Side-chain replacements in an antibody Fv designed against an MbtH-like protein

The target was an MbtH-like domain-containing protein: MTSVFDRDDIQFQVVVNHEEQYSIWPDYKAIPNGWRAVGKSGLKKDCLAYIDEVWTDMRPLSLRQQMAEAAAQ

The starting Fv, numbered sequentially along each chain, was: VH: EVQLVESGGALVQPGRSLRLSCAASGFSSSHKRFHWVRQAPGKGLEWVSGIAGPKDKTGYADSVKGRFTISRDNAKNSLYLQVNSLRAEDTALYYCVKLNALAIVLGYGGYIIAYWGQGTLVTVSS VL: DIVMTQFPLSLPVTPGEPASISCRSSQSFYQSPFSSGVDWYLQKPGQSPQLLIYLVSNRASGVPDRFSGSGSGTDFTLKISRVEAEDVGVYYCMQGFYWITFGQGTRLEIK

The two are predicted to dock like this:
């Protein structure tokens, strides 16, 4: 990326969607439809560290549920 | 600079146990996503176990479930693998690895294995 | 569990010729609006594996542009436009969405 997402010196926030997928987002820009803030902000490295701690299963929620239902059969 | 140093590998008979250790250093954050990956002589890479997240969520390959237990000591930056009921097919070089996050934008991004140790050799021979 | 299947498992190549390695996942990781997939690692003889391609198509730092990755859904491909002697080794695809799964590896050799 050659955009704002390459900057290490601006404030980001962490956002999440209904599939429990995470993203960083500039804290000065409107959050895209379908995403919501989780209450974590900071520099890119701080936001990525948070995501690394909380997003341990990167499968979309719908896939996780599908695979869990299949395993229970 | 992140460094991962494994120890505890040995030559043992089937049915015995070992405790593998990984001393980690050079971390600039509280990132705690570690895994064990093994490679049998002349064979491919095989994920063995991982530990991640603030509640120490663990995972195991089917081939080791019930026999291996991953743990860590965050105060010592150390990762452990208790390997019980060893079998000949467990013979391998065991690597300690750490995943690093890349930029993650709207779900596009991910994790890579950024650092590999040199490995510790476990040989199970009757 | 998620299974990653590579082919071919052995790939002898004449220097200067192209090479192509396929990786197939037992589960699709594609979810609209996202496109996501696999990483590729190279293990040169006597060395630990090193990252080659991440997130399907992005070259890691220092990787020559003769390496490229593509794919989506369940089917992914690594290509080398012109094989050089230093490219000898075993190539692995990997998924990291739910723990880690490696493909079986593709041994690239100079014939």

All structures and binding outcomes described here were computed, and none was measured.

The first round made the light F97L replacement, at a residue that lay against target M58 and shared a backbone hydrogen bond with it. The change was best regarded as neutral for predicted binding, and the starting design remained the baseline. Leucine kept both interactions, suggesting that the ring was dispensable in this setting.

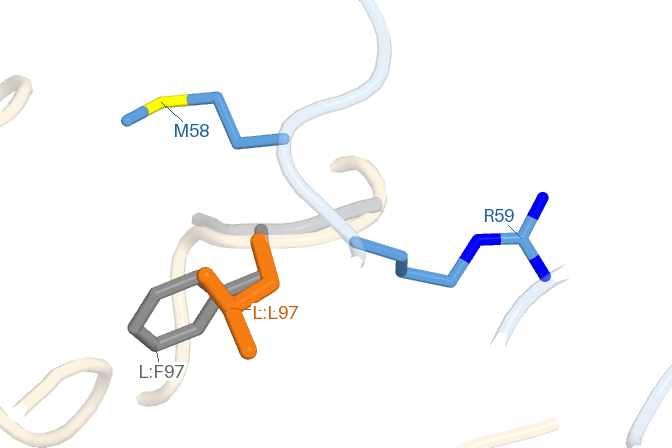
Light F97L beside target M58 and R59, with the old side chain gray, the new one orange and target residues blue. In every panel, a dashed line is a polar contact in that particular model; only those that persist from model to model count as bonds in the text.

Heavy A103V enlarged a CDR-H3 alanine that grazed target L48. The variant was predicted to bind about as strongly as the baseline. Valine reached target F5, I24, K44 and L48, but only marginally.

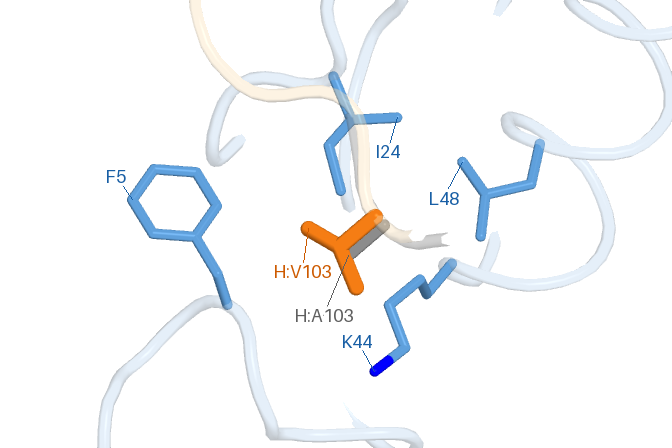
Heavy A103V with target F5, I24, K44 and L48.

Light Y98D put an acid in place of a CDR-L3 tyrosine resting on target D57 and R59. Adding it was expected to weaken binding. The complex could not be modelled reliably, so loss of the ring's packing was only a possible explanation.

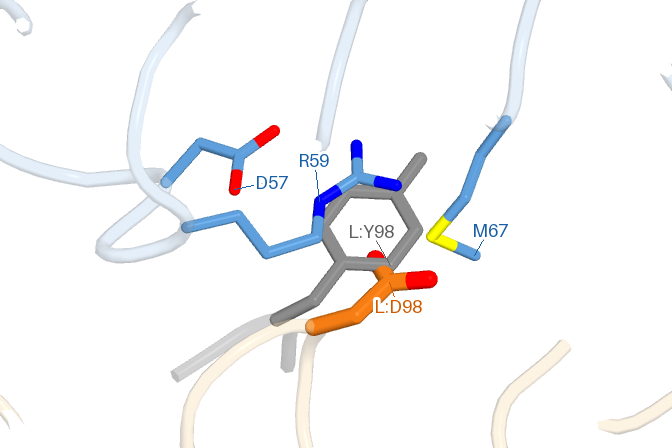
Light Y98D with target D57, R59 and M67.

Heavy I104Y altered a CDR-H3 residue that contacted target W55 and hydrogen-bonded through its backbone to target S23 and I24. The modelled hold on the target was essentially unchanged. Tyrosine retained only the bond to S23, while heavy H31 gained packing against target E53, perhaps in compensation.

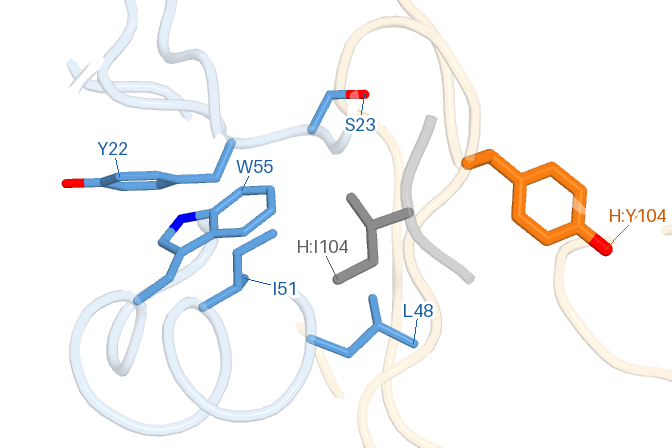
Heavy I104Y with target Y22, S23, L48, I51 and W55.

Heavy Y111D removed a CDR-H3 ring lying against target D52 and M58. In predicted binding, the variant ranked alongside the baseline. Aspartate made no lasting contact and the Fv adopted a different pose, so the tie said little about the tyrosine's value in the original arrangement.

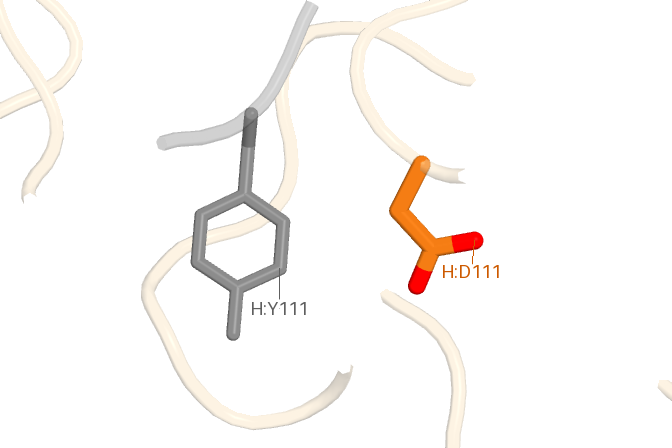
Heavy Y111D, with the old binder superposed on the new pose.

The next round tested heavy G110S, at a CDR-H3 glycine that brushed target M58. This too could be considered neutral for computed binding, and serine remained at the margin of M58. Hydrogen bonds formed from heavy Y111 to the target W55 backbone and from light Q31 to target S62, possibly offset by loss of the bond from heavy I104 to target S23.

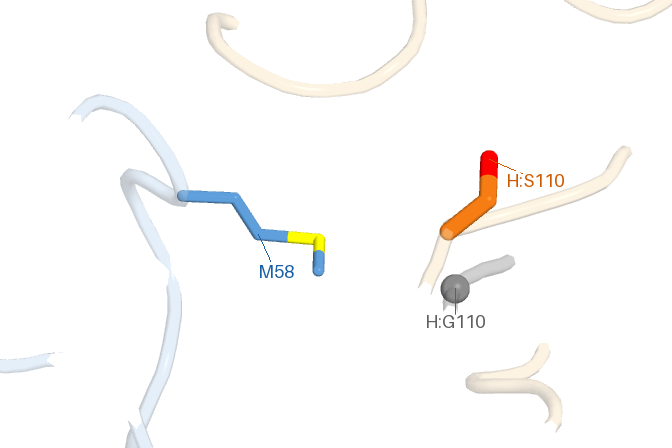
Heavy G110S with target M58.

Heavy S30T added a methyl group to a CDR-H1 residue in faint contact with target E53. Predicted binding roughly matched that of the baseline, which was still the starting design. Threonine stayed equally peripheral, and new contacts from heavy H31 to target E53 and light Q31 to target S62 brought no evident benefit.

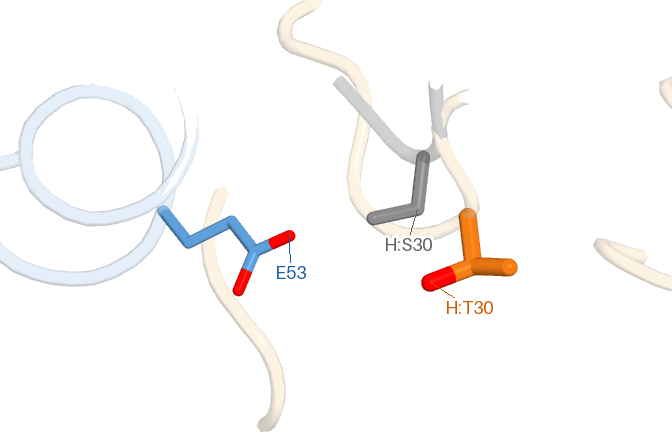
Heavy S30T with target E53.

Heavy V105S placed a small polar residue where a CDR-H3 valine had leaned on target F5. The replacement was expected to tighten binding and was carried into the baseline. Serine still met F5, while heavy K98 formed a salt bridge with target D52, heavy A101 packed against that aspartate, and heavy A103 settled on target I24. Heavy I104 lost its hydrogen bonds to target S23 and I24, as did heavy R33 its bond to the target D52 backbone. The benefit probably arose from a resettling of the loop around the smaller side chain.

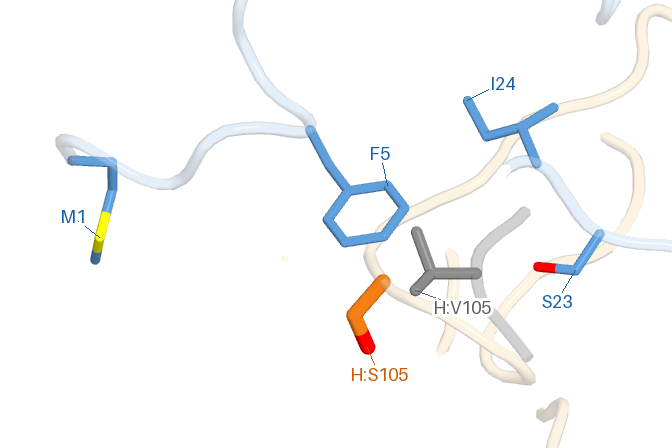
Heavy V105S with target M1, F5, S23 and I24.

Heavy K32R preserved the charge of a CDR-H1 residue with no persistent target contact. The modelled hold loosened. Arginine found no stable partner either, but the pose shifted, breaking the backbone hydrogen bond from heavy G107 to target S23 and parting light P33 from target N17 and W35. The effect therefore seemed indirect.

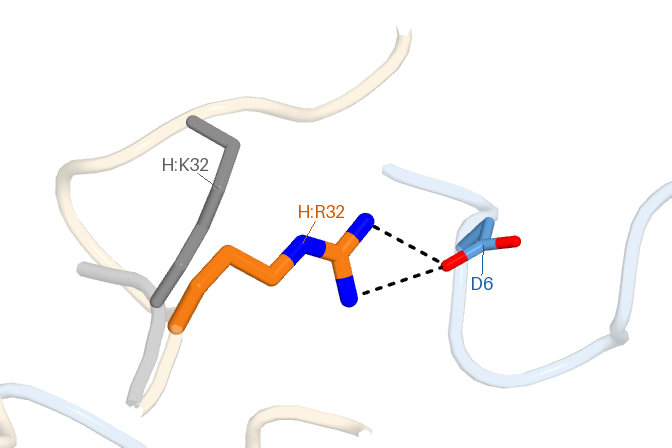
Heavy K32R with target D6, the old binder superposed on the new pose.

Light F97L was then revisited on a baseline in which the phenylalanine contacted target R59 and P60 as well as M58. The variant ranked below the baseline in predicted binding. Leucine kept only the packing and backbone bond with M58, and losses elsewhere included the contact of heavy S105 with target F5. The ring apparently mattered once it covered a broader surface.

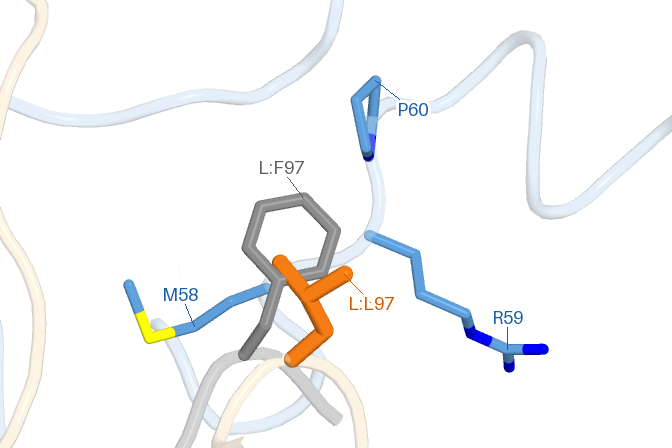
Light F97L with target M58, R59 and P60.

Heavy G109I introduced a branched hydrophobic side chain at a CDR-H3 glycine that had only skimmed target M58. It amounted to a large upgrade in predicted binding and joined heavy V105S in the baseline. Isoleucine packed against target I51 and W55. Burial of this nonpolar surface probably outweighed the contacts lost between light Q31 and target P60 and between light P33 and target N17.

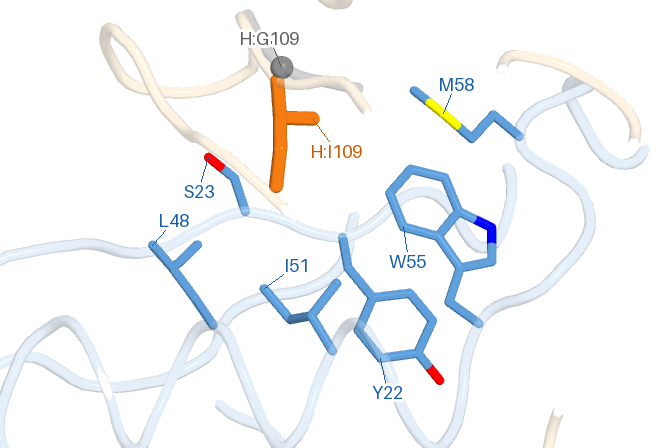
Heavy G109I with target Y22, S23, L48, I51, W55 and M58.

Heavy A103V was tried again, with the alanine now seated on target I24. The variant was predicted to bind less strongly than the baseline. Valine engaged target F5, I24, K44 and L48, but heavy K98 lost its salt bridge to target D52, and heavy S105 and L106 left target F5 and W25, respectively. The extra bulk seemed to gain contacts at its neighbours' expense.

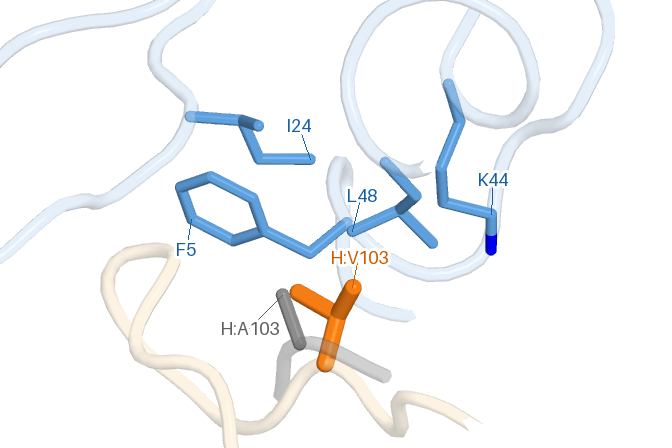
Heavy A103V with target F5, I24, K44 and L48.

The following round returned to light F97L, where the ring now lay across target M58 and R59. Adding it was expected to make binding weaker. Leucine retained the backbone bond to M58 but packed only against R59. Despite some gains elsewhere, the heavy K98 salt bridge and the contact of heavy I109 with target I51 disappeared. Leucine again appeared unable to span the surface covered by phenylalanine.

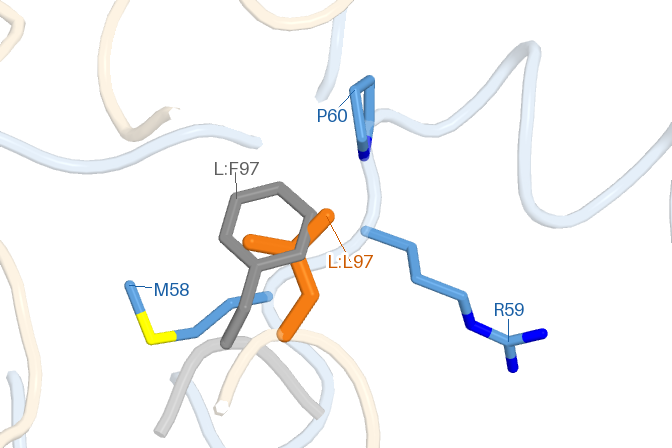
Light F97L with target M58, R59 and P60.

Light Y98D was also repeated, with the tyrosine still resting on target D57 and R59. The computed hold loosened greatly. Aspartate formed a salt bridge with R59 but sat close to the negative charge of D57, and light P33 and F34 lost contact with target W35 and W55, respectively. Repulsion and the missing ring probably cost more than the ion pair returned.

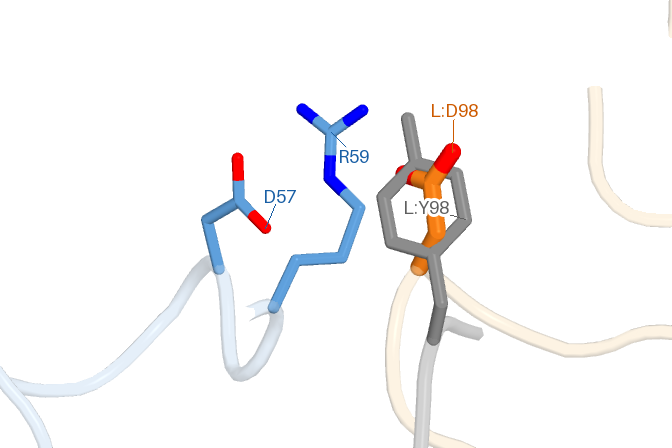
Light Y98D with target D57 and R59.

Light G37L added a side chain at a CDR-L1 glycine that did not consistently touch the target. The variant was predicted to rank below the baseline. Leucine reached target M58, but light F34 lost its own contact there, and the heavy K98 salt bridge and the bond from heavy Y111 to target W55 broke. Leucine may have crowded an already occupied site.

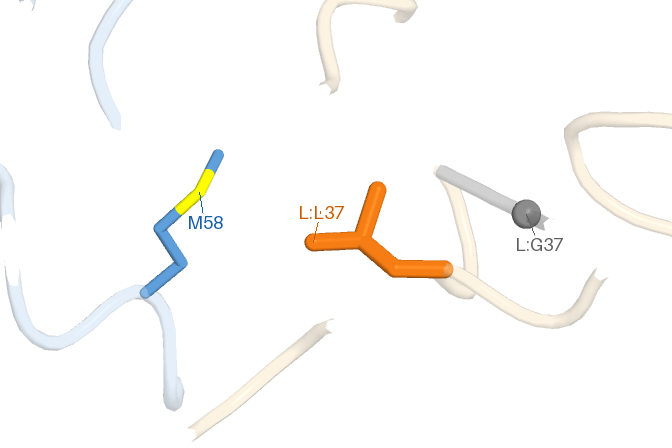
Light G37L with target M58.

Light Q31L exchanged a polar CDR-L1 residue, on the fringe of target E19, P60 and S62, for a hydrophobic one. It represented a large downgrade in predicted binding. Leucine settled on P60, while light P33 left target W35 and light F34 left target W55 and M58. Glutamine probably suited this partly polar edge better and helped keep the loop in position.

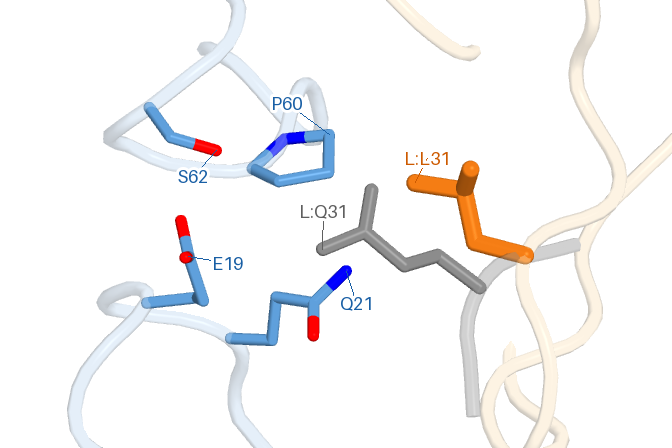
Light Q31L with target E19, Q21, P60 and S62.

Heavy I104D placed a charge at a position that by then only grazed target S3 and F5. The replacement was expected to weaken binding. Aspartate scarcely met F5, and heavy S105 gave up its packing there while gaining a backbone hydrogen bond to target S3. Heavy L106 lost target W25 and P32, suggesting that the charge unsettled the adjacent hydrophobic contacts.

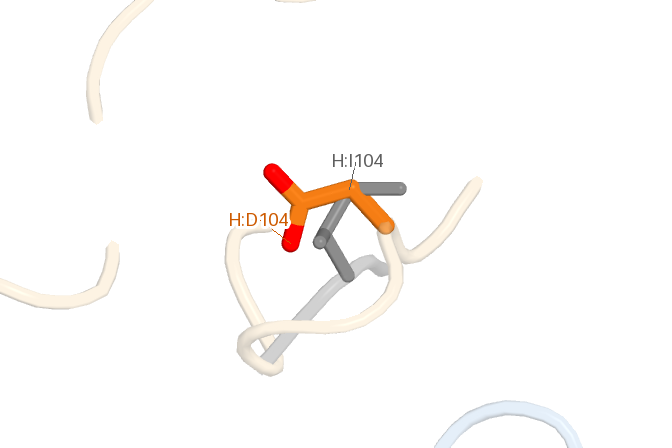
Close-up of heavy I104D.

The best design combined heavy V105S and G109I and was predicted to bind far better than the starting Fv, with moderate confidence in its modelled interface.

Its sequence was: VH: EVQLVESGGALVQPGRSLRLSCAASGFSSSHKRFHWVRQAPGKGLEWVSGIAGPKDKTGYADSVKGRFTISRDNAKNSLYLQVNSLRAEDTALYYCVKLNALAISLGYIGYIIAYWGQGTLVTVSS VL: DIVMTQFPLSLPVTPGEPASISCRSSQSFYQSPFSSGVDWYLQKPGQSPQLLIYLVSNRASGVPDRFSGSGSGTDFTLKISRVEAEDVGVYYCMQGFYWITFGQGTRLEIK

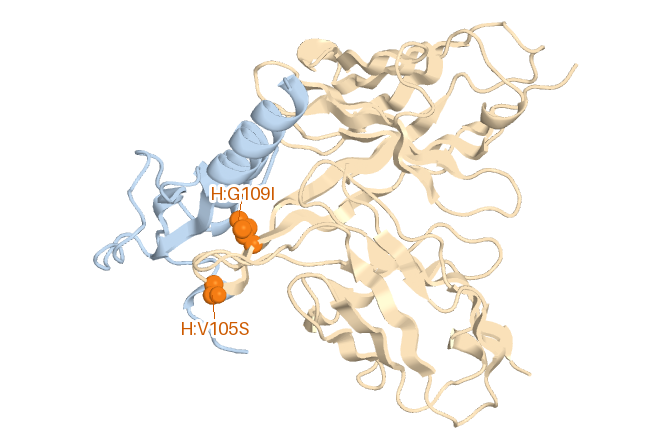
The final complex, with the target pale blue, the binder pale orange and the heavy V105S and G109I side chains as orange spheres.

Taken together, the predictions favored hydrophobic CDR-H3 side chains at heavy 109, against target I51 and W55, and at heavy 106, against target W25, P32 and W35, although the latter was never varied. They favored small residues nearby, with alanine at heavy 103 on target I24 and serine at heavy 105 on target F5. Polar support came from heavy K98 pairing with target D52, and from hydrogen bonds linking heavy G107 and Y111 to target S23 and W55. On the light chain, they favored aromatic rings at 97 and 98 along target D57 to R59, together with glutamine at 31 and glycine at 37, which left light F34 on target W55 and M58. Once this interface had formed, they disfavored aspartate at light 98 or heavy 104, leucine at light 31, 37 or 97, valine at heavy 103 and arginine at heavy 32. Several of these made new contacts of their own while their neighbours lost established ones.